Side-chain requirements of an antibody Fv against a DUF2141 domain-containing protein

The site on this DUF2141 domain-containing protein posed a problem of mixed chemistry. Strands bearing aromatic and aliphatic side chains lay beside charged, polar loops, so a binder had to cover the former without burying the latter unpaired. All structures and binding outcomes described here were predicted by computer, and none was measured.

The target sequence was: MKIRVITLTILFLLSIRDLHAGKIKIMITNIQEEKGTIHYGVYNSAENFPKEKGKIYGGYMNVSEVIKNGLVISNLDEAYYAVAVYHDKNLNNQFDSFFSIPTESYGFSKNAPVFLGPPKFEDASFFVGESEEVELKIELR

The starting Fv sequence was: VH: EVQLVQSGAEVKKPGESLRISCKGSGYDFTLRRISWVRQMPGKGLEWMGRINPKSSGKNYSPSFQGHVTLSADKSISTAYLQWSSLKASDTAIYYCARSARGFPSYFDSWGQGTLVTVSS VL: DIQMTQSPSSLSASVGDRVTITCRASQSIFQQLNWYQQKPGKAPKLLIYAASSLASGVPSRFSGRLSGTDFTLTISSLQPEDFATYYCQQGLDDVFTFGQGTKVEIK

Computed backbone of the complex, before any changes:
């Protein structure tokens, strides 16, 4: 009894790795000019999508860096994700007000349709597996 | 409020074993990885490894692989850092740090640190 | 594997000065670079994640930028509470690494 329990415990402790190597690689197309910044937000639920307070990750990069390297988000858990981007003219970094009367180029993962408002999370969402790299093209509109 | 509360300072001799703890509160402990970070006296920060409390999965820095063991007890929301045989060079402050939601790559909350002194 | 070279190792500045700290990665890490502030005897505190995104509650005088593998942390107008040691940290893969730190001291 005791010997089996000890052996099992040792094997358990030595054999388990943390699997969290999910990755999203985003290529942004239809960039009209190379000046300014690309702002992006990553979401993992429909709650508050695509509002600022609903994002779990995000930031901005110069358009030149985005063209050269794309956007890469790594070390993701297995889940459904959605991505929203816009090309600057900095509207106080507020996605919510931007969607009321959009004046700058924007895009969503899966090029989810935008009609009279932002898309539903379900239309923009895609699955990322434990060690999966998902490559997306997001077309600015 | 999110808190990571670490066990108290330790004074040990070379060759002794030690386990120090990090108790998380104010969030679902199983949804966030815990990393351990060493800071030797007068030196910078060194990432030691990470544990996922949900799966017990672990990743170690090559510098610490085989020297320390990470574990967690999710029933009491506690992560552990353990040595089977301490060295004098293990004298340092050890921090636990919580990964951001969905992204283990940055640490949004830190414990207060545990001073471990190893001397003969 | 991924080395983070931070410069300078220390600097002296006065309240109100503009301060810039640089961190260089040994290979491309995209935007996967974070900045932490550590005061003596205290735990580190997250300042910036994803190269340029301010953590919650961090004053707007802090900013981060990237160009290729070069990352900068800027404090636009140094305040008395900003005298601390600053660390960059790469988070691209399974093994994270810190820069060696930059101590910002009062002049």
């Amino acid at each position: 009894m005791k010997i089996r329990v000890i052996t099992l415990t040792i094997l358990f402790l030595l054999s388990i790795r943390d699997l969290h190597a999910g990755k999203i690689k985003i290529m942004i197309t239809n960039i009209q000019e190379e000046k300014g910044t690309i702002h992006y937000g990553v979401y993992n639920s429909a709650e508050n999508f695509p509002k600022e307070k609903g994002k779990i990750y995000g930031g901005y990069m110069n358009v030149s860096e985005v063209i050269k390297n794309g956007l890469v988000i790594s070390n993701l858990d297995e889940a459904y994700y959605a991505v929203a981007v816009y090309h600057d003219k900095n509207l106080n970094n507020q996605f919510d007000s931007f969607f009321s009367i959009p004046t700058e180029s924007y895009g969503f993962s899966k090029n989810a349709p935008v009609f009279l408002g932002p898309p539903k999370f379900e239309d923009a969402s895609f699955f990322v597996g434990e060690s999966e790299e998902v490559e997306l093209k997001i077309e600015l509109r | 409020e999110v808190q990571l509360v670490q066990s108290g300072a330790e004074v040990k001799k070379p060759g002794e074993s030690l386990r120090i703890s990090c108790k998380g509160s104010g969030y679902d402990f199983t949804l966030r990885r815990i990393s351990w970070v060493r800071q030797m006296p007068g030196k910078g920060l060194e990432w030691m490894g990470r544990i996922n409390p949900k799966s017990s999965g672990k990743n170690y820095s090559p510098s610490f692989q085989g020297h320390v063991t990470l574990s967690a007890d999710k029933s009491i929301s506690t992560a552990y850092l353990q040595w089977s045989s301490l060295k004098a060079s293990d004298t340092a402050i050890y921090y636990c740090a919580r990964s951001a939601r969905g992204f283990p790559s940055y640490f949004d909350s830190w414990g207060q640190g545990t001073l471990v002194t190893v001397s003969s | 594997d991924i080395q983070m070279t931070q410069s300078p190792s220390s600097l002296s500045a006065s309240v109100g000065d503009r301060v810039t700290i640089t961190c260089r990665a040994s290979q491309s890490i995209f935007q996967q670079l974070n900045w932490y502030q550590q005061k003596p005897g205290k735990a580190p505190k997250l300042l910036i994640y994803a190269a340029s995104s301010l953590a919650s509650g961090v004053p707007s005088r802090f900013s981060g930028r990237l160009s290729g593998t070069d990352f900068t942390l800027t404090i636009s107008s140094l305040q008395p509470e900003d005298f601390a040691t600053y660390y960059c940290q790469q988070g691209l893969d399974d093994v994270f690494t810190f820069g060696q730190g930059t101590k910002v001291e009062i002049k």

Numbering ran sequentially along each chain. Residues marked HC or LC belonged to the antibody's heavy or light chain, and unmarked residues to the target. Each mutant was compared with the parent sequence, the best design up to that point.

The first mutant, HC G102->F, replaced a CDR-H3 glycine that only grazed N75 and L76. It was favored by the calculation and became the parent sequence. The pose shifted, the ring packed against N44, I56, A79 and Y81, and the backbone hydrogen-bonded to D77. The ring probably filled a largely nonpolar patch that glycine had left uncovered.

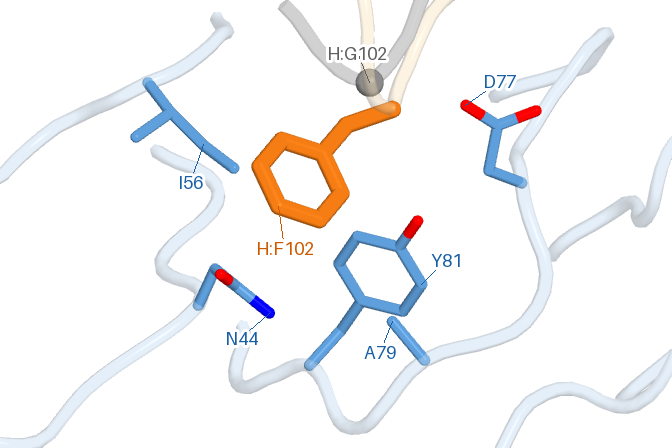
HC G102->F is shown with the old residue in gray, the new one in orange, and target residues N44, I56, D77, A79 and Y81 in blue. In every panel, a dashed line is a polar contact in that particular model; some don't hold up in repeat predictions, and the text doesn't count them.

HC F102->I exchanged that ring, which lay against N44, I56, A79 and Y81, for a branched aliphatic group. The calculation strongly disfavored it. Isoleucine kept a backbone bond to D77 but packed only on Y81, suggesting that hydrophobicity without the ring's reach was insufficient.

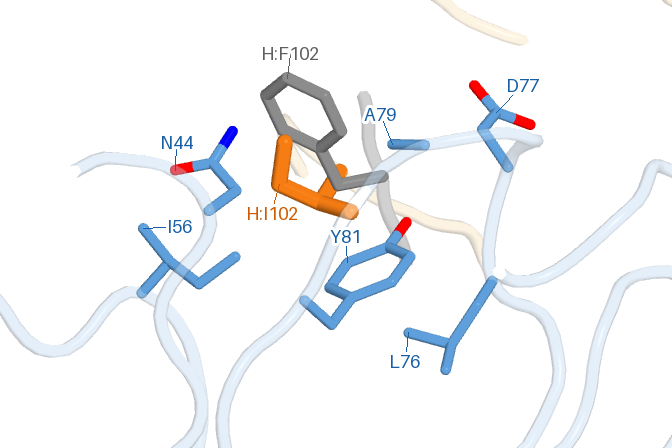
HC F102->I is shown near N44, I56, A79 and Y81.

In HC R50->L + LC F30->L + LC Q32->L, the CDR-H2 arginine had hydrogen-bonded to N75. In CDR-L1, the phenylalanine had packed on M61, N69, L71 and V72, and the glutamine had bonded to Y57 and S74. This mutant was heavily disfavored, and no reliable complex was predicted. Leucine side chains cannot form hydrogen bonds, which may have mattered, but no single substitution could be blamed.

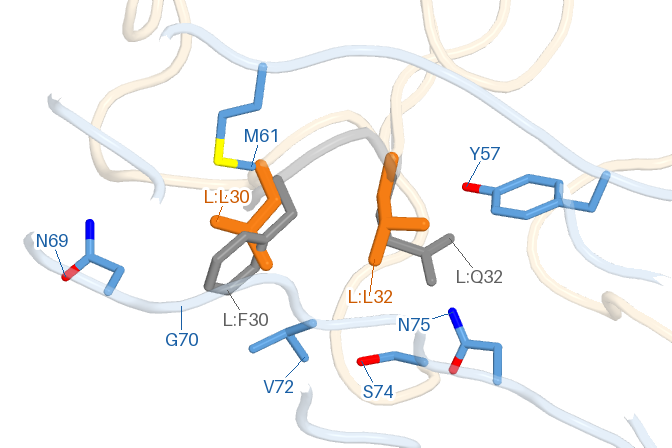
LC F30->L + LC Q32->L is shown near Y57, M61, V72 and S74.

HC R50->Y altered only the arginine that bonded to N75. It was strongly disfavored by the calculation, and its binding geometry was uncertain. Tyrosine's hydroxyl apparently could not stand in for a flexible, charged side chain.

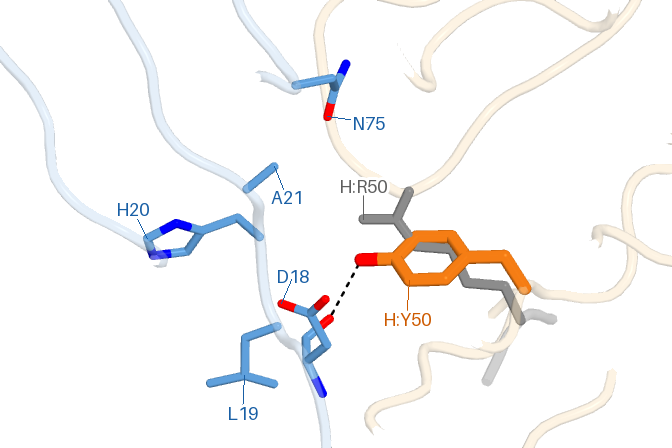
HC R50->Y is shown near D18, H20 and N75.

HC N59->H changed a CDR-H2 residue that rested against D18. The calculation disfavored the mutant. Histidine only brushed D18 and H20, and the bond from HC R50 to N75 disappeared, so the bulkier ring may have unsettled its neighbors.

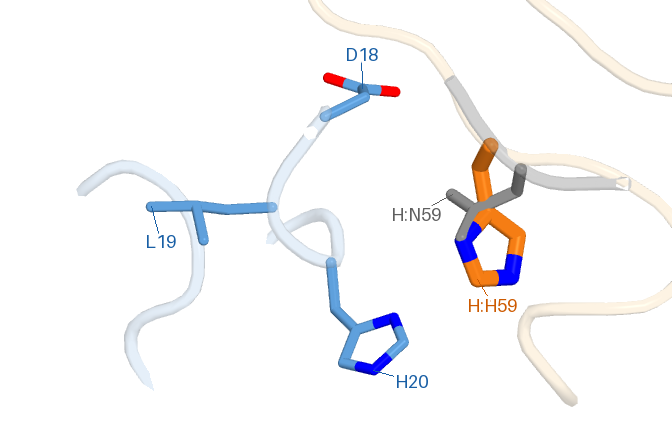
HC N59->H is shown near D18, L19 and H20.

HC R33->W + HC F102->R + LC S28->L replaced a CDR-H1 salt bridge to D77, the ring on the I56 and Y81 patch, and a CDR-L1 serine that grazed N69. The combination was disfavored by a wide margin. Tryptophan hydrogen-bonded to D77, arginine packed where the ring had, and leucine met N69, while LC Q32 lost its bonds to S74. Losing the ion pair and placing charge on a nonpolar patch were plausible but inseparable costs.

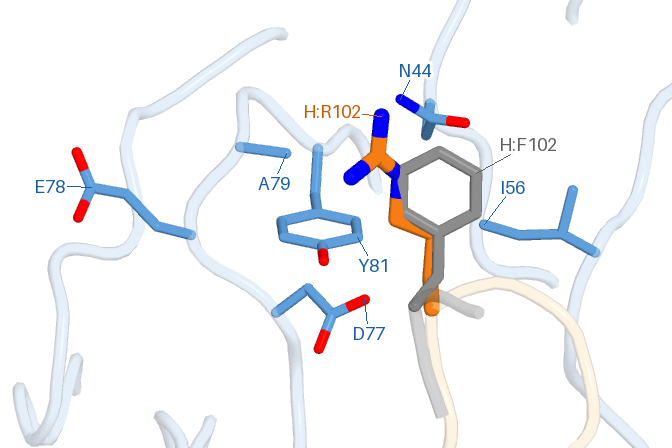
HC F102->R is shown near N44, I56, D77 and Y81.

LC S28->E changed only the serine at the margin of N69. The calculation disfavored it. The new carboxylate lay close to E65, and repulsion between the two acids was the likely cause.

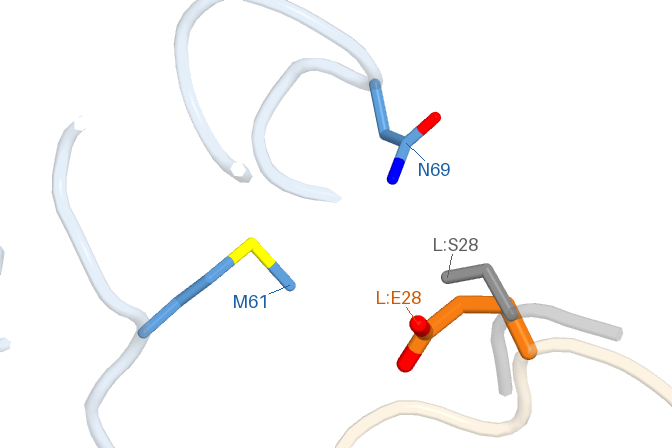
LC S28->E is shown near M61 and N69.

HC L31->R + HC N52->H + HC K58->S altered CDR-H1 and CDR-H2 residues that lightly touched D77, E130 and D18, respectively. This mutant was strongly disfavored. Arginine found no stable partner, histidine grazed D18, and serine formed a backbone bond with I16. HC F102 and HC P104 each lost a contact with D77, so these peripheral changes may have disturbed CDR-H3.

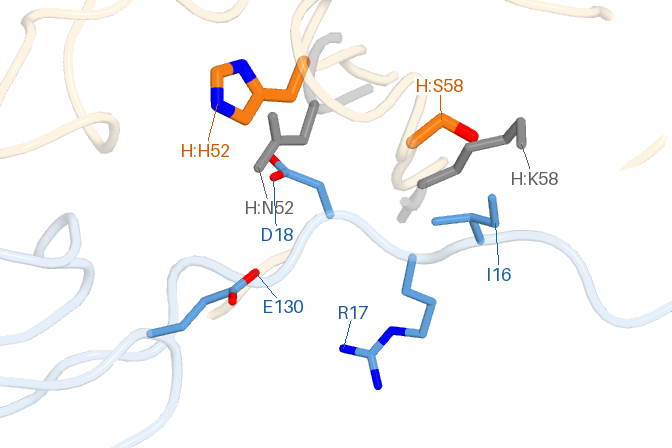
HC N52->H + HC K58->S is shown near I16, D18 and E130.

HC F102->S + LC Y49->G + LC F96->I removed aromatic rings from the I56 and Y81 patch, from a framework position skimming I56, and from a CDR-L3 contact with N75. The calculation heavily disfavored the mutant and gave it no dependable pose. The combined loss of packing surface was a likely reason.

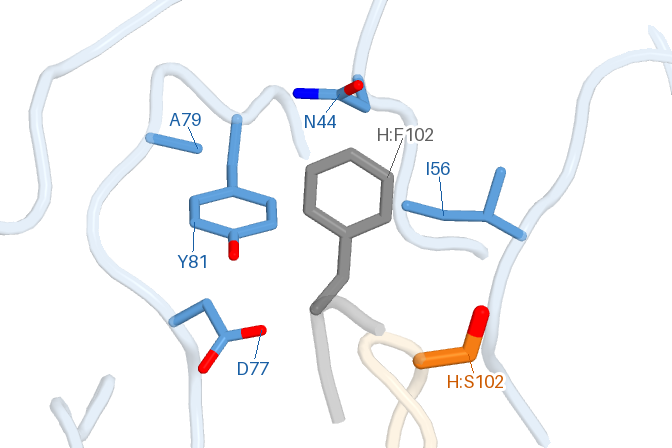
HC F102->S, laid onto the parent's pose, is shown near N44, I56, A79 and Y81.

In HC F103->L + LC F30->L + LC D93->A, the CDR-H3 ring had packed on V42, I56, Y57, I73, L76 and Y81. The light-chain ring had covered M61, N69, L71 and V72, and the CDR-L3 aspartate had paired with K23. The mutant was disfavored. HC L103 packed only on Y57, LC L30 made glancing contacts, and LC A93 kept a backbone bond to N75 but lost the salt bridge. The individual costs were unresolved.

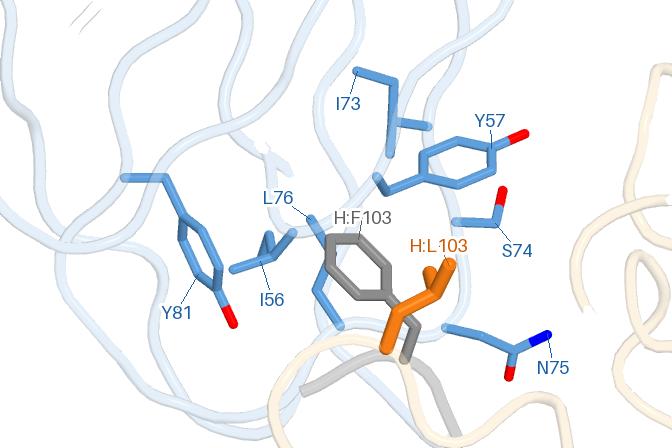
HC F103->L is shown near I56, Y57, I73 and L76.

HC F102->P placed proline where the aromatic ring had spanned N44, I56, A79 and Y81. It was strongly disfavored by the calculation. Proline retained a backbone bond to D77 but packed only on I56, and a new salt bridge from HC R101 to D77 did not compensate. Like isoleucine, it probably covered too little of the patch.

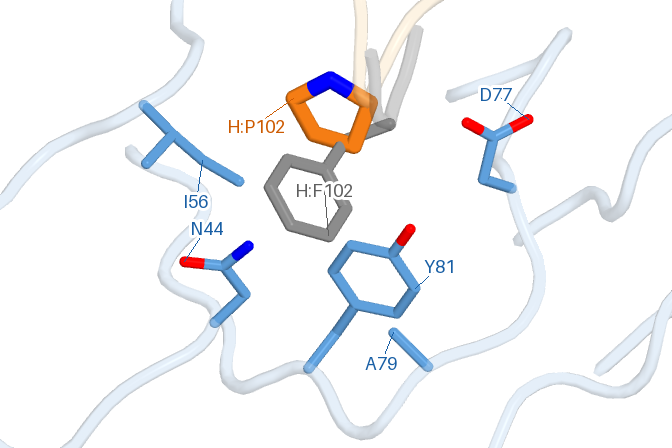
HC F102->P is shown near I56, D77 and Y81.

LC F96->Y added a hydroxyl to the ring packed against N75. The calculation disfavored this change. Tyrosine lost that packing and only brushed H20, while HC R50 lost its bond to N75. The hydroxyl may have been difficult to accommodate there.

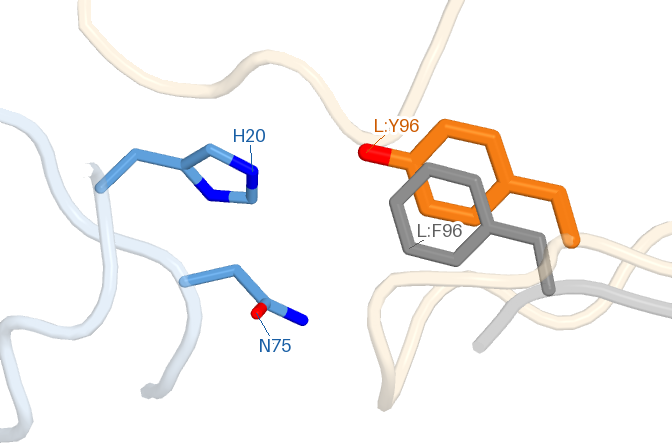
LC F96->Y is shown near H20 and N75.

HC F103->V shortened the side chain that contacted V42, I56, Y57, I73, L76 and Y81. It was favored, and the parent sequence now carried HC V103 alongside HC F102. Valine packed only on Y57, but HC Y106 also reached Y57, LC Q31 bonded to Y40, and the LC G68 backbone bonded to E65. A smaller residue may have let the Fv seat differently, although the contacts did not fully explain the gain.

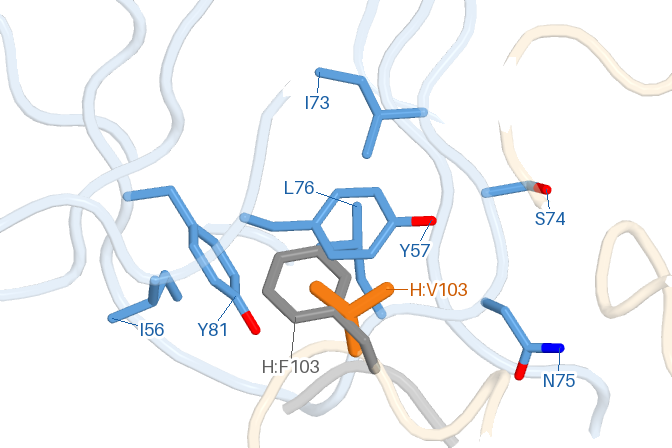
HC F103->V is shown near I56, Y57, I73 and L76.

HC R50->N replaced an arginine that had no persistent target contact in this parent. The calculation strongly disfavored it. Asparagine made no lasting contact either, leaving the result unexplained by contacts. Since tyrosine had also been disfavored, arginine may have supported the neighboring loops or contributed through its charge.

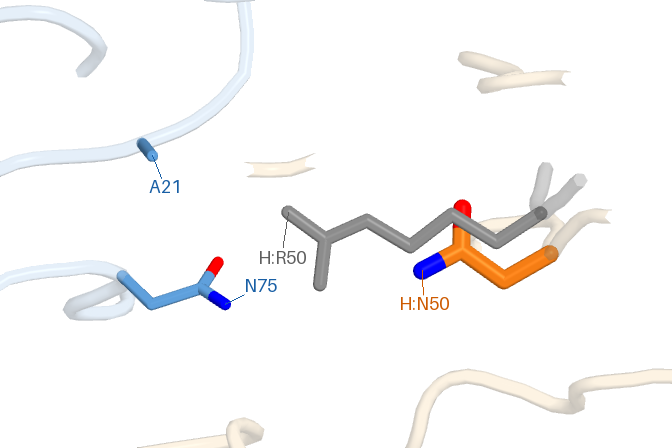
HC R50->N is shown near A21 and N75.

In HC N52->T + HC K58->R + LC S52->M, the asparagine had grazed D18, the lysine had shared a backbone bond with D18, and the CDR-L2 serine had packed on Y60. The mutant was disfavored by a large margin. Threonine bonded to D18 and the other two positions kept their contacts, while LC Q32 lost its bond to the S74 backbone. These modest differences did not account for so large a decline.

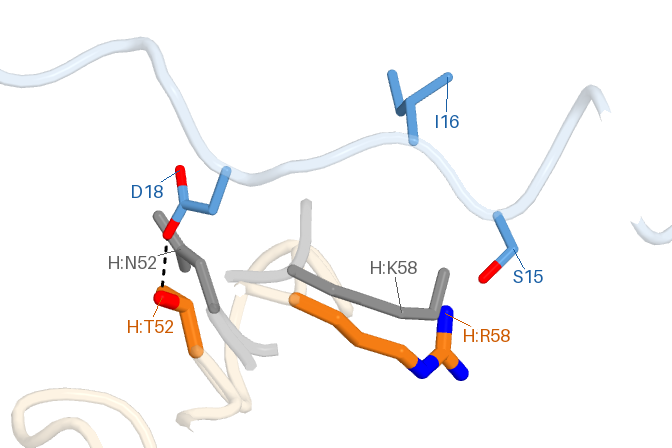
HC N52->T + HC K58->R is shown near S15, I16 and D18.

HC F102->Y + LC Q31->L + LC L92->F changed the ring on the I56 and Y81 patch, a CDR-L1 glutamine bonded to Y40, and a CDR-L3 leucine that skimmed S74 and N75. The calculation favored this mutant, and all three substitutions were retained. Tyrosine preserved the packing and added a hydrogen bond to N44. Leucine packed on Y40, Y57 and G59, while phenylalanine covered V72 and S74 and made backbone bonds to S74 and N75. Fuller coverage of the strands and the added polar contacts probably helped, though no substitution was tested alone.

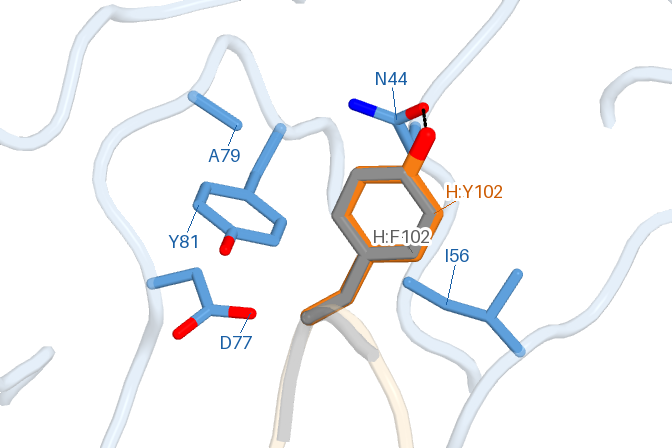
HC F102->Y is shown near N44, I56, D77, A79 and Y81.

The best design overall thus differed from the start by HC G102->Y + HC F103->V + LC Q31->L + LC L92->F. It was strongly favored over the starting Fv, and its interface was predicted with confidence.

Its sequence was: VH: EVQLVQSGAEVKKPGESLRISCKGSGYDFTLRRISWVRQMPGKGLEWMGRINPKSSGKNYSPSFQGHVTLSADKSISTAYLQWSSLKASDTAIYYCARSARYVPSYFDSWGQGTLVTVSS VL: DIQMTQSPSSLSASVGDRVTITCRASQSIFLQLNWYQQKPGKAPKLLIYAASSLASGVPSRFSGRLSGTDFTLTISSLQPEDFATYYCQQGFDDVFTFGQGTKVEIK

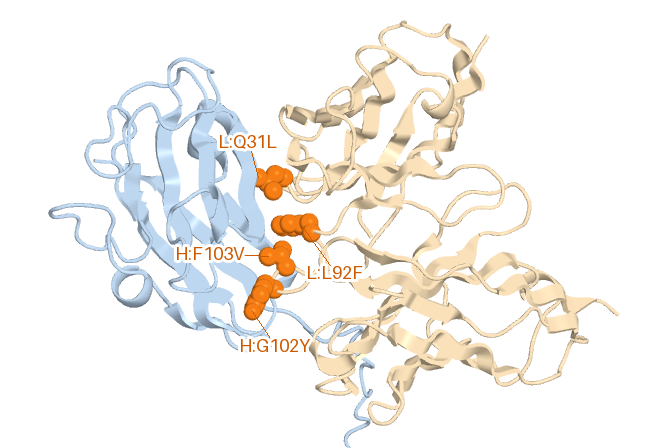
The final complex is shown with the target in pale blue, the binder in pale orange, and side chains that differ from the start as orange spheres.

Taken together, the predictions favored an aromatic ring at HC 102, covering N44, I56, A79 and Y81 with its backbone bonded to D77, and the smaller valine at HC 103 against Y57. The best design covered the strands with hydrophobic side chains at LC 30, LC 31 and LC 92, and kept LC Q32 bonded to the S74 backbone. It also retained HC R33 paired with D77, and HC R50 and LC F96 beside N75. The predictions argued against isoleucine or proline at HC 102, replacement of HC R50, histidine at HC 59, a hydroxyl on LC F96, and an acid at LC 28 near E65.